# Fitting an antibody Fv to a helical face of a Thermococcus nucleotidyltransferase

A protein surface that mixes aromatic rings with acidic and basic side chains poses an awkward chemical problem. A binder gains by covering the rings, but in doing so it strips water from the neighbouring charges and has to offer them something in return. The site here, a mostly helical face of a nucleotidyltransferase from Thermococcus, was such a surface.

Target sequence: MSRAKVRSFGFEELLGEILKEGLFWAALGRPSEVMPFLRGKLLSNGIGVEGGRREYLEYLLDDLERFYKRVSWSDEIDERHWKALRSFHRDIVSVISSERA

Starting antibody Fv: VH: DVQLQESGPSLVKPSQTLSLTCSVTGDSMTFLDWSWIRKFPGNRLEYMGFVDTNGSSYYNPSLKSRISITRDTSKNQYYLDLNSVTTEDTATYYCANKRLVYWGQGTLVTVSA VL: DIVLTQSPATLSVTPGNSVSLSCRASQSVDLMLHWYQQKSHESPRLLIKYAFLLLSGIPSRFSGSGSGTDFTLSINSVETEDFGMYFCQQDDDDPWTFGGGTKLEIK

Structure prediction before any mutation:
Amino acid sequence: MSRAKVRSFGFEELLGEILKEGLFWAALGRPSEVMPFLRGKLLSNGIGVEGGRREYLEYLLDDLERFYKRVSWSDEIDERHWKALRSFHRDIVSVISSERA
Amino acid sequence: DVQLQESGPSLVKPSQTLSLTCSVTGDSMTFLDWSWIRKFPGNRLEYMGFVDTNGSSYYNPSLKSRISITRDTSKNQYYLDLNSVTTEDTATYYCANKRLVYWGQGTLVTVSA
Amino acid sequence: DIVLTQSPATLSVTPGNSVSLSCRASQSVDLMLHWYQQKSHESPRLLIKYAFLLLSGIPSRFSGSGSGTDFTLSINSVETEDFGMYFCQQDDDDPWTFGGGTKLEIK
Repeated sequence: MSRAKVRSFGFEELLGEILKEGLFWAALGRPSEVMPFLRGKLLSNGIGVEGGRREYLEYLLDDLERFYKRVSWSDEIDERHWKALRSFHRDIVSVISSERA
Repeated sequence: DVQLQESGPSLVKPSQTLSLTCSVTGDSMTFLDWSWIRKFPGNRLEYMGFVDTNGSSYYNPSLKSRISITRDTSKNQYYLDLNSVTTEDTATYYCANKRLVYWGQGTLVTVSA
Repeated sequence: DIVLTQSPATLSVTPGNSVSLSCRASQSVDLMLHWYQQKSHESPRLLIKYAFLLLSGIPSRFSGSGSGTDFTLSINSVETEDFGMYFCQQDDDDPWTFGGGTKLEIK
């Protein structure tokens, strides 16, 4: 069923918007605010990953939270942060959109 | 706990094809992209290319028509073929994931007559 | 290709002292600059992503800074286990490239 829909542009796009919202919260001094929403969306879309995939996803999410915490020290959030975040997004999507889930 | 191990010949003659195998533990072949990197004498590193989870390959333009990176997910392996080698291809070859988080131990390949 | 120029080529230091390693890009790479350590007879190890993000498990004496074209890796109070090669790498534009490395050695 469809894990193909989990890999569709709709869900991937939603994840991207959630990640961008995290920068907004980081700018307000609440850098971890987005993390429960992100984890909730991954879980509610049936992404029950195990083994190496789960370990790597947790690694990415841990790095992402630390990224937001570090960015929250910045006076401005700009194109550089958006570009790094797109890299995080691409990596997360790659982990969750496997055909062999 | 991803582990990578390179295997293949340590000596290749000029004009031949250098062929290496990377064996990957676990199930990470299904969700990571996999790359080859080489380190020349003198510590210069080169990102050679990668194969993605769909089996599509992407190559450094400097290697263009000489390089092939392929995979076999049923064997948990991916491969480097570098055609028409010269002594300038002597290097330590590493397998790694695309983002260079996981690395193999490296294997020295010498190209010599 | 984006050229990454690391300086100095060799940096001799007495353990306990602090050092800074430079990486300069031929054009802006924004934050898409990463640092690796490679000790003798070992594979490279990723230390820092996105110029400043210290990876889990890497000692806090390591830090990174910079954006655009000028980047610095700093090691506060160098320990004997820190000696080896350090490389910067960019993944902002194809092909992805590495700097020439800085060798950190005991003085």

Residues are numbered sequentially along each chain, not by an antibody convention. All the structures and binding outcomes described here were computed, and none was measured. Each step mutated the best design so far, called the reference, and was compared with it.

## 1. Heavy-chain V101->N and light-chain M32->V

This pair was predicted to be strongly deleterious. In the starting design, heavy-chain V101 in CDR-H3 lay against target Y59, and light-chain M32 in CDR-L1 against target K83 and A84. The variant could not be placed reliably on the target. Making one contact polar or shortening the other could have been responsible, and the starting design remained the reference.

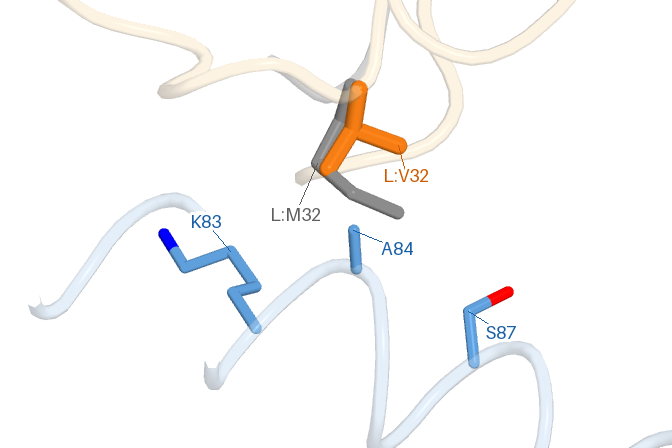
Light-chain M32->V, overlaid on the reference pose near target K83, A84 and S87, with the old side chain gray, the new one orange and target residues blue. Here and below, any dashes link polar atoms that lie close in one sampled model; only those that persist from model to model count as bonds in the text.

## 2. Heavy-chain R99->S

Predicted affinity decreased sharply. Heavy-chain R99, in CDR-H3, had formed a salt bridge with target D91 and a hydrogen bond to target S87. With serine there, no dependable binding mode emerged. Serine has neither the charge nor the reach of arginine, so losing the ion pair was the likely cause.

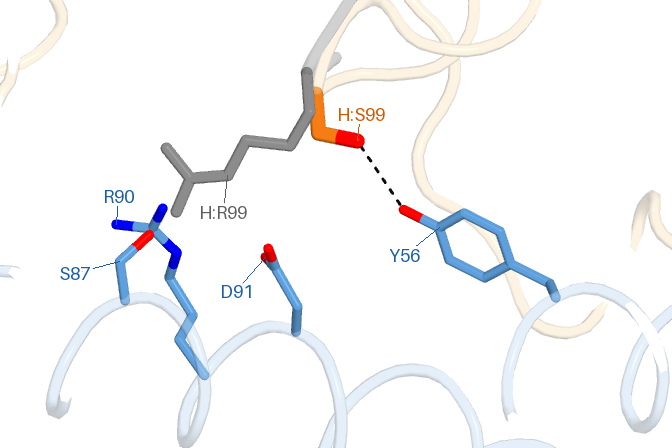
Heavy-chain R99->S with target Y56, S87, R90 and D91.

## 3. Heavy-chain R99->K and L100->G

Together these CDR-H3 mutations were predicted to be beneficial. Lysine kept the salt bridge to target D91 and the hydrogen bond to target S87, without arginine's close approach to the positive charge of target R90. Heavy-chain position 100 made no persistent contact as either leucine or glycine. Elsewhere, heavy-chain V101 gained packing against target Y56 and light-chain L55 against target Y59, while light-chain M32 lost touch with target A84.

Reduced repulsion may have helped, or glycine may have let the loop settle differently; the step did not separate the two. Both mutations were carried forward in the new reference.

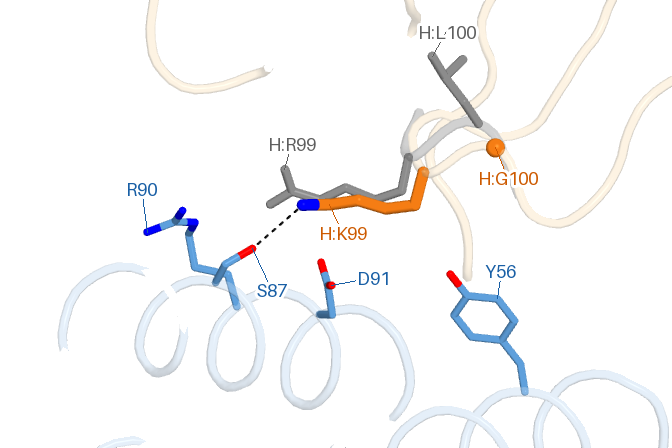
Heavy-chain R99->K and L100->G with target Y56, S87, R90 and D91.

## 4. Light-chain L31->Y and D92->E

A large decrease in predicted affinity followed. Light-chain L31 in CDR-L1 had rested on target R80 and H81, and light-chain D92 in CDR-L3 had paired with target K83. The variant's position was too uncertain to read contacts from. Tyrosine adds bulk and a hydroxyl, while glutamate moves the same charge farther out, and either might have upset the fit.

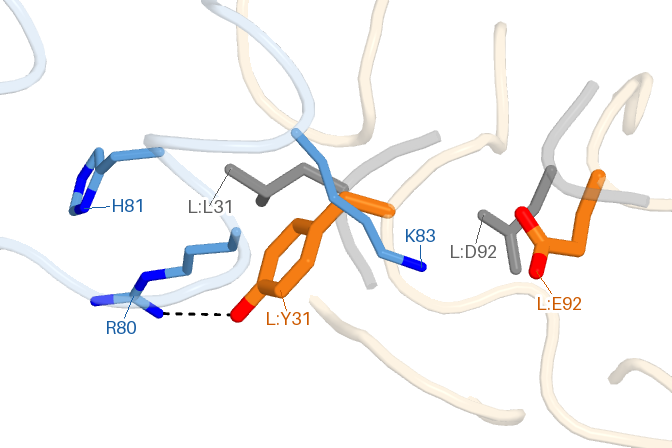
Light-chain L31->Y and D92->E beside target R80, H81 and K83.

## 5. Heavy-chain D27->L and light-chain M32->Q

The combination was predicted to be highly deleterious. Heavy-chain D27, in CDR-H1, had hydrogen-bonded to the backbone of target G52, which a leucine side chain cannot do. Light-chain M32 had leaned on target K83, and glutamine is similar in length but more polar. No convincing complex was obtained, leaving each mutation's share unknown.

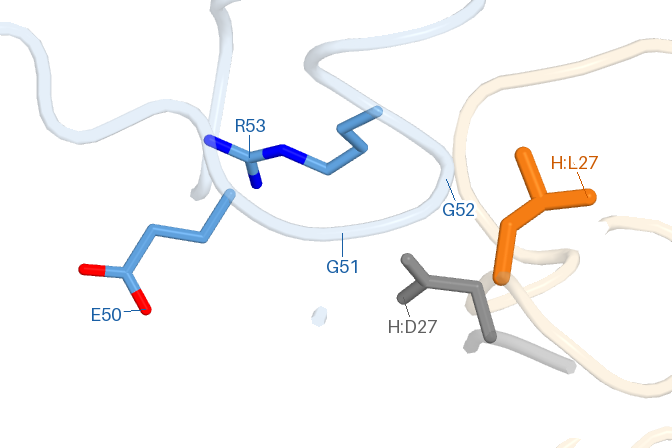
Heavy-chain D27->L near target E50, G51, G52 and R53.

## 6. Heavy-chain K99->H and light-chain K49->Q

Predicted affinity fell steeply. Both lysines had formed salt bridges, heavy-chain K99 with target D91 and the light-chain framework residue K49 with target D63. Glutamine is uncharged and histidine mostly so at neutral pH. The variant had no well-defined placement, plausibly because both target acids had lost their positive partners.

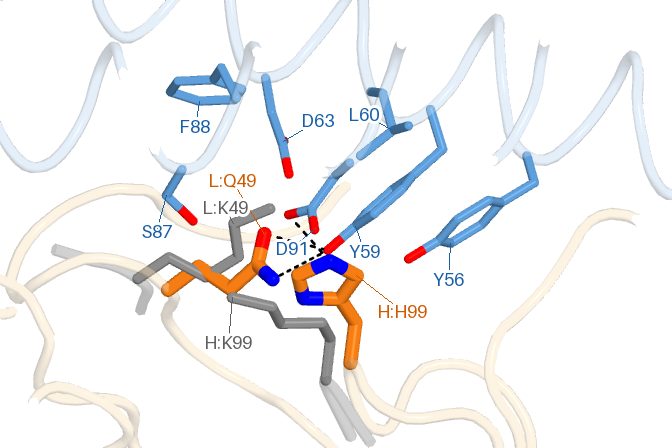
Heavy-chain K99->H and light-chain K49->Q among target Y56, Y59, D63, S87 and D91.

## 7. Heavy-chain L32->D

This single CDR-H1 mutation was predicted to be severely deleterious. The leucine had packed against target Y56, and the aspartate variant could not be docked with any certainty. A short carboxylate covers an aromatic ring poorly and is costly to remove from water, which probably explained the loss.

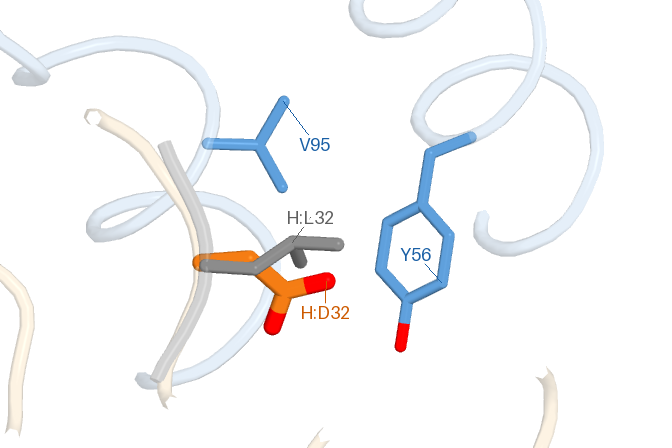
Heavy-chain L32->D, overlaid on the reference pose, with target Y56 and V95.

## 8. Heavy-chain T30->L and L32->F

With these CDR-H1 mutations, predicted affinity decreased greatly. In the reference, heavy-chain T30 touched target E99 and heavy-chain L32 touched target Y56; the variant gave no trustworthy arrangement. Phenylalanine may have crowded the tyrosine, or leucine may have been a poor neighbour for the glutamate. Extra hydrophobic bulk did not by itself improve this loop.

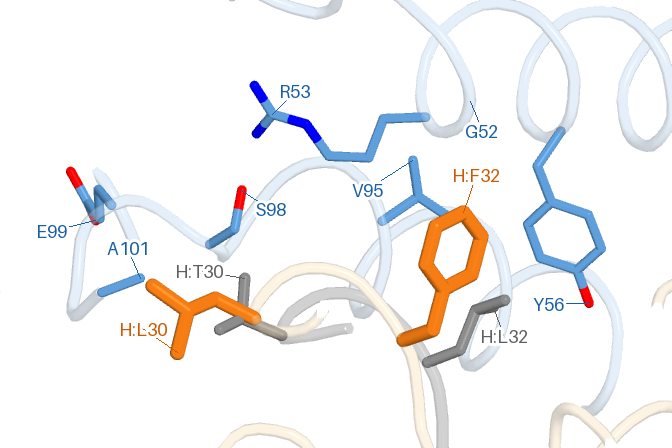
Heavy-chain T30->L and L32->F with target R53, Y56, V95, S98 and E99.

## 9. Heavy-chain S28->N and N97->I

The two mutations were predicted to be deleterious. Heavy-chain position 28, in CDR-H1, had no stable target contact before or after. In CDR-H3, heavy-chain N97 had hydrogen-bonded to target Y56, whereas isoleucine only packed against it. Heavy-chain Y102 also lost its contact with that tyrosine, and heavy-chain K99 came close to the like-charged target R90. A new backbone hydrogen bond between heavy-chain F31 and target S94 apparently did not make up for these changes.

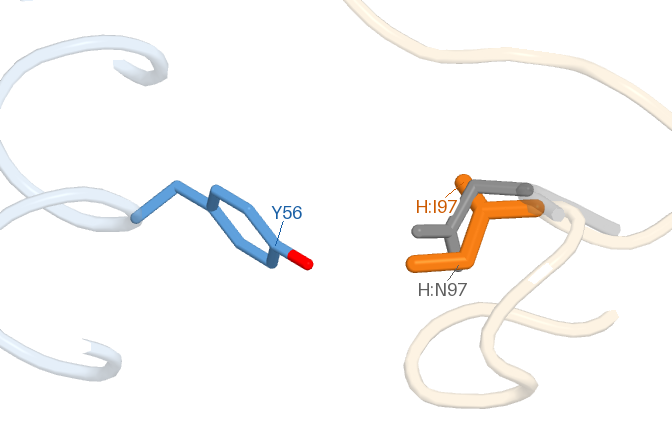
Heavy-chain N97->I beside target Y56.

## 10. Heavy-chain F31->E

Predicted affinity dropped far below that of the reference. The ring of heavy-chain F31, in CDR-H1, had nestled among target G52, R53, Y56 and V95. Glutamate might in principle have paired with the arginine, but no reliable complex was found. The patch seemed to need nonpolar coverage more than a countercharge.

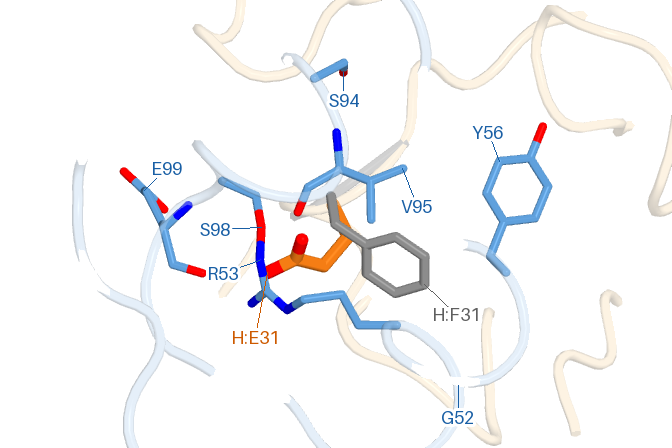
Heavy-chain F31->E, overlaid on the reference pose, with target G52, R53, Y56 and V95.

## 11. Heavy-chain S28->I and light-chain D30->L

This step was predicted to be strongly deleterious. Heavy-chain S28 had made no lasting contact, but light-chain D30 in CDR-L1 had lain against target R80 and K83, forming a salt bridge with the latter. The variant's binding mode was unresolved. Removing an acid from this basic patch was the more obvious suspect, although isoleucine could also have disturbed CDR-H1.

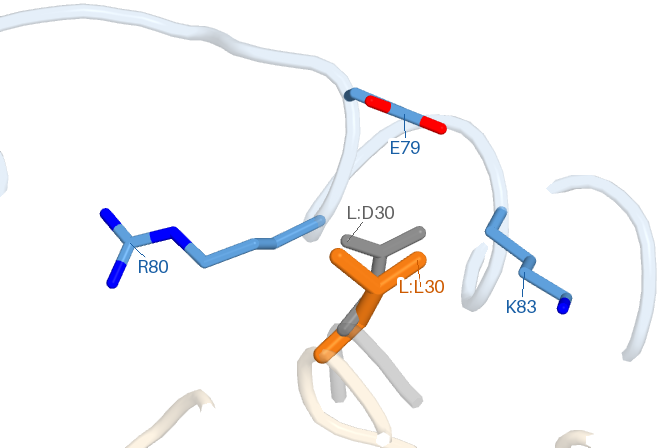
Light-chain D30->L near target E79, R80 and K83.

## 12. Light-chain L55->E

Predicted affinity increased greatly. Light-chain L55, in CDR-L2, had simply packed against target Y59; glutamate kept that packing and added a hydrogen bond to the same tyrosine. Light-chain K49 gained a hydrogen bond to it as well.

The new acid sat near target D63, and light-chain K49 now lay near target R66, both like-charge pairings. The hydrogen bonding presumably outweighed them, as a tyrosine offers a hydroxyl as well as a ring. This variant became the reference, retaining the mutations from step 3.

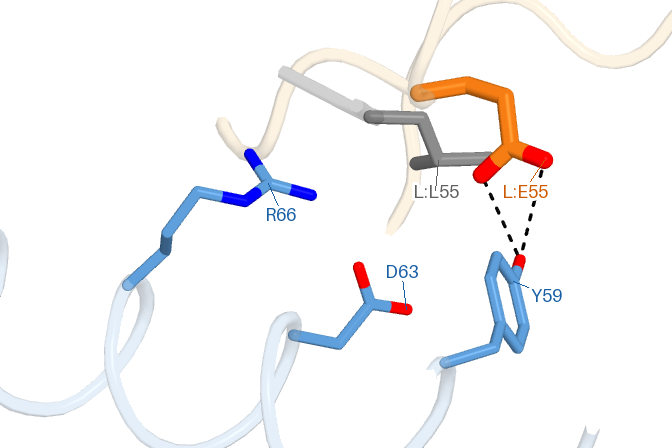
Light-chain L55->E with target Y59, D63 and R66.

## 13. Light-chain Y50->L and D92->P

These mutations decreased predicted affinity. In CDR-L2, leucine preserved the packing of light-chain Y50 against target A84 and F88, but lost its contact and hydrogen bond with target S87. In CDR-L3, proline gave up the salt bridge to target K83. Light-chain M32 also came away from that lysine, light-chain L53 left target D63, and heavy-chain D1 approached the like-charged target E55. The lost polar contacts offered a reasonable explanation, without singling out either mutation.

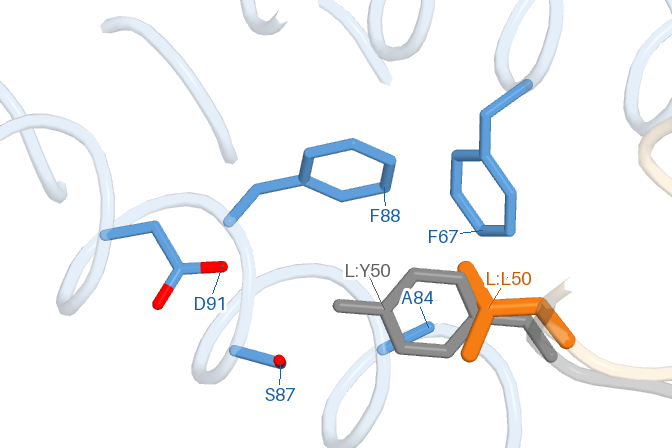
Light-chain Y50->L with target F67, A84, S87, F88 and D91.

## 14. Heavy-chain D27->E and K99->Y

The predicted effect was heavily deleterious. Glutamate at heavy-chain position 27 kept the hydrogen bond to the backbone of target G52 and added packing there. Tyrosine at heavy-chain position 99 touched and hydrogen-bonded to target D91, but the salt bridge and the bond to target S87 were gone. Light-chain K49 was no longer near target R66, to no evident benefit. Loss of the positive charge was the likelier cause, consistent with step 2, though not isolated here.

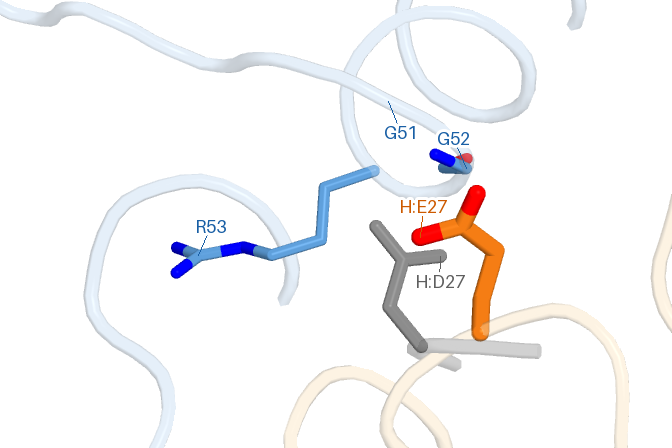
Heavy-chain D27->E beside target G51, G52 and R53.

## 15. Heavy-chain Y102->M

This mutation was predicted to be neutral. At the end of CDR-H3, methionine lay against target Y56 as tyrosine had done. The contact thus appeared to require neither a ring nor a hydroxyl. With no clear gain, the reference kept its tyrosine.

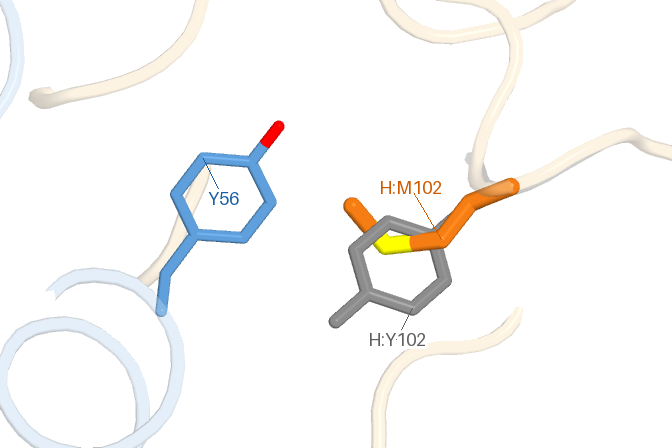
Heavy-chain Y102->M beside target Y56.

## 16. Heavy-chain Y102->E and light-chain L31->R

Predicted affinity decreased by a wide margin. Heavy-chain Y102 had contacted target Y56, and light-chain L31 had contacted target R80 and H81. The variant lacked a credible bound orientation. An acid beside the tyrosine ring could have been costly to bury, and an arginine facing another arginine could have been repelled.

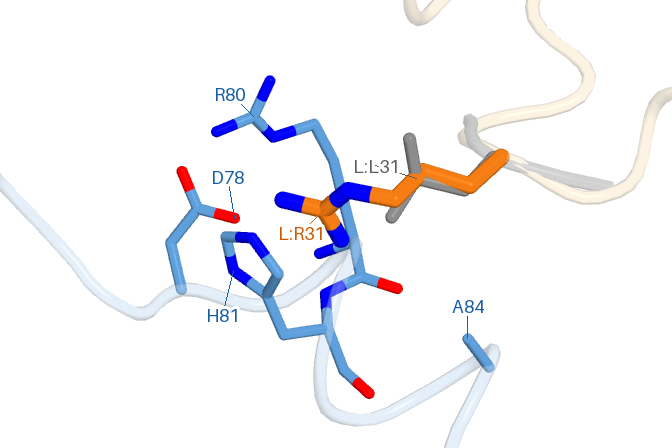
Light-chain L31->R, overlaid on the reference pose, with target D78, R80, H81 and A84.

## 17. Light-chain L31->F and M32->N

This CDR-L1 pair was predicted to be deleterious. Phenylalanine retained leucine's contacts with target R80 and H81. Asparagine, however, only grazed target K83 and A84, where methionine had packed against the lysine, and light-chain L53 lost contact with target D63. Looser packing may have caused the decrease, although a cost from the larger ring could not be excluded.

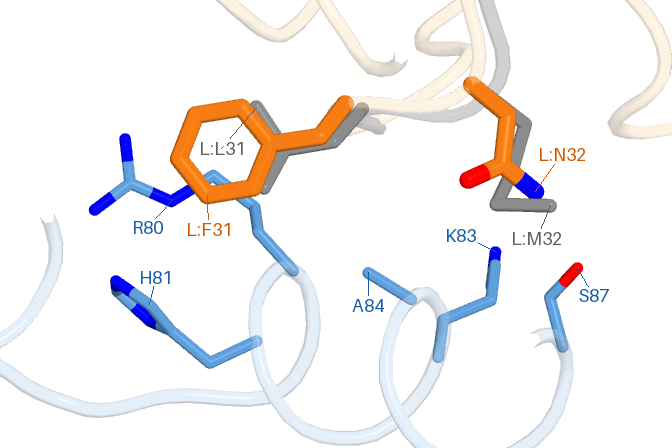
Light-chain L31->F and M32->N with target R80, H81, K83, A84 and S87.

## 18. Heavy-chain F31->L

The result was a large decrease in predicted affinity. Whereas phenylalanine had spanned target G52, R53, Y56 and V95, leucine reached only the arginine. Heavy-chain D27 also lost its hydrogen bond to the backbone of target G52. Taken with step 10, this suggested that hydrophobicity alone was insufficient, and that the ring's size and flat shape mattered.

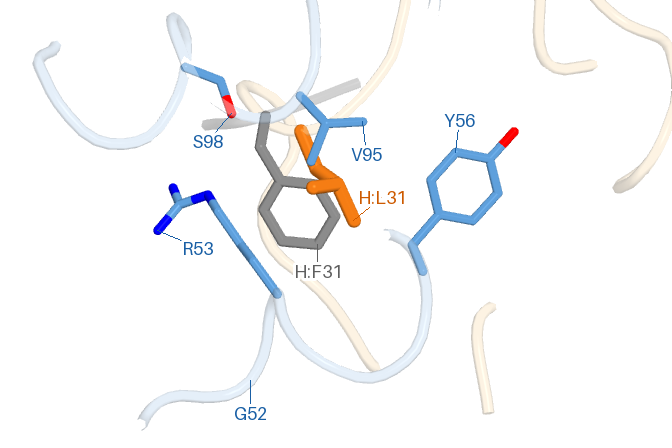
Heavy-chain F31->L with target G52, R53, Y56, V95 and S98.

## The resulting design

The best design was the reference established in step 12, carrying heavy-chain R99->K and L100->G and light-chain L55->E. Its predicted affinity was much higher than that of the starting Fv, and its interface was modelled with confidence.

Final sequence: VH: DVQLQESGPSLVKPSQTLSLTCSVTGDSMTFLDWSWIRKFPGNRLEYMGFVDTNGSSYYNPSLKSRISITRDTSKNQYYLDLNSVTTEDTATYYCANKKGVYWGQGTLVTVSA VL: DIVLTQSPATLSVTPGNSVSLSCRASQSVDLMLHWYQQKSHESPRLLIKYAFLLESGIPSRFSGSGSGTDFTLSINSVETEDFGMYFCQQDDDDPWTFGGGTKLEIK

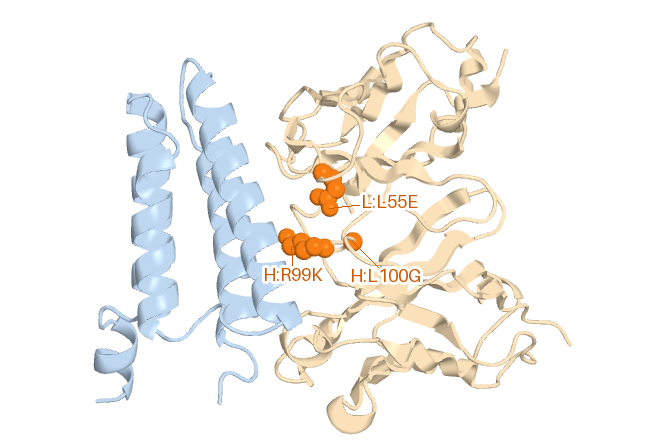
The whole final complex, with the target pale blue, the binder pale orange and side chains that differ from the start as orange spheres.

## What this target wants from a binder

On the heavy chain, the predictions favored an aromatic ring at position 31, covering target G52, R53, Y56 and V95, and leucine over aspartate at position 32 against target Y56. They also favored a long, positive side chain at heavy-chain position 99, reaching target D91 and S87; lysine, accompanied by glycine at the next position, did best. Heavy-chain position 102 accepted either tyrosine or methionine.

On the light chain, the clearest preference was for glutamate at position 55, both packing against and hydrogen-bonding to target Y59. The remaining evidence came from paired mutations and was less certain. It supported keeping light-chain K49 opposite target D63, light-chain D30 and D92 around target K83, light-chain Y50 bonded to target S87, and light-chain L31 and M32 along target R80, H81 and K83.

The predictions disfavored removing salt bridges, shrinking heavy-chain F31, and placing acids where nonpolar side chains covered target Y56. The two target tyrosines made an instructive contrast: replacing a leucine with an acid greatly decreased predicted affinity beside target Y56, yet greatly increased it beside target Y59, where the new side chain kept the packing and found a hydrogen-bond partner.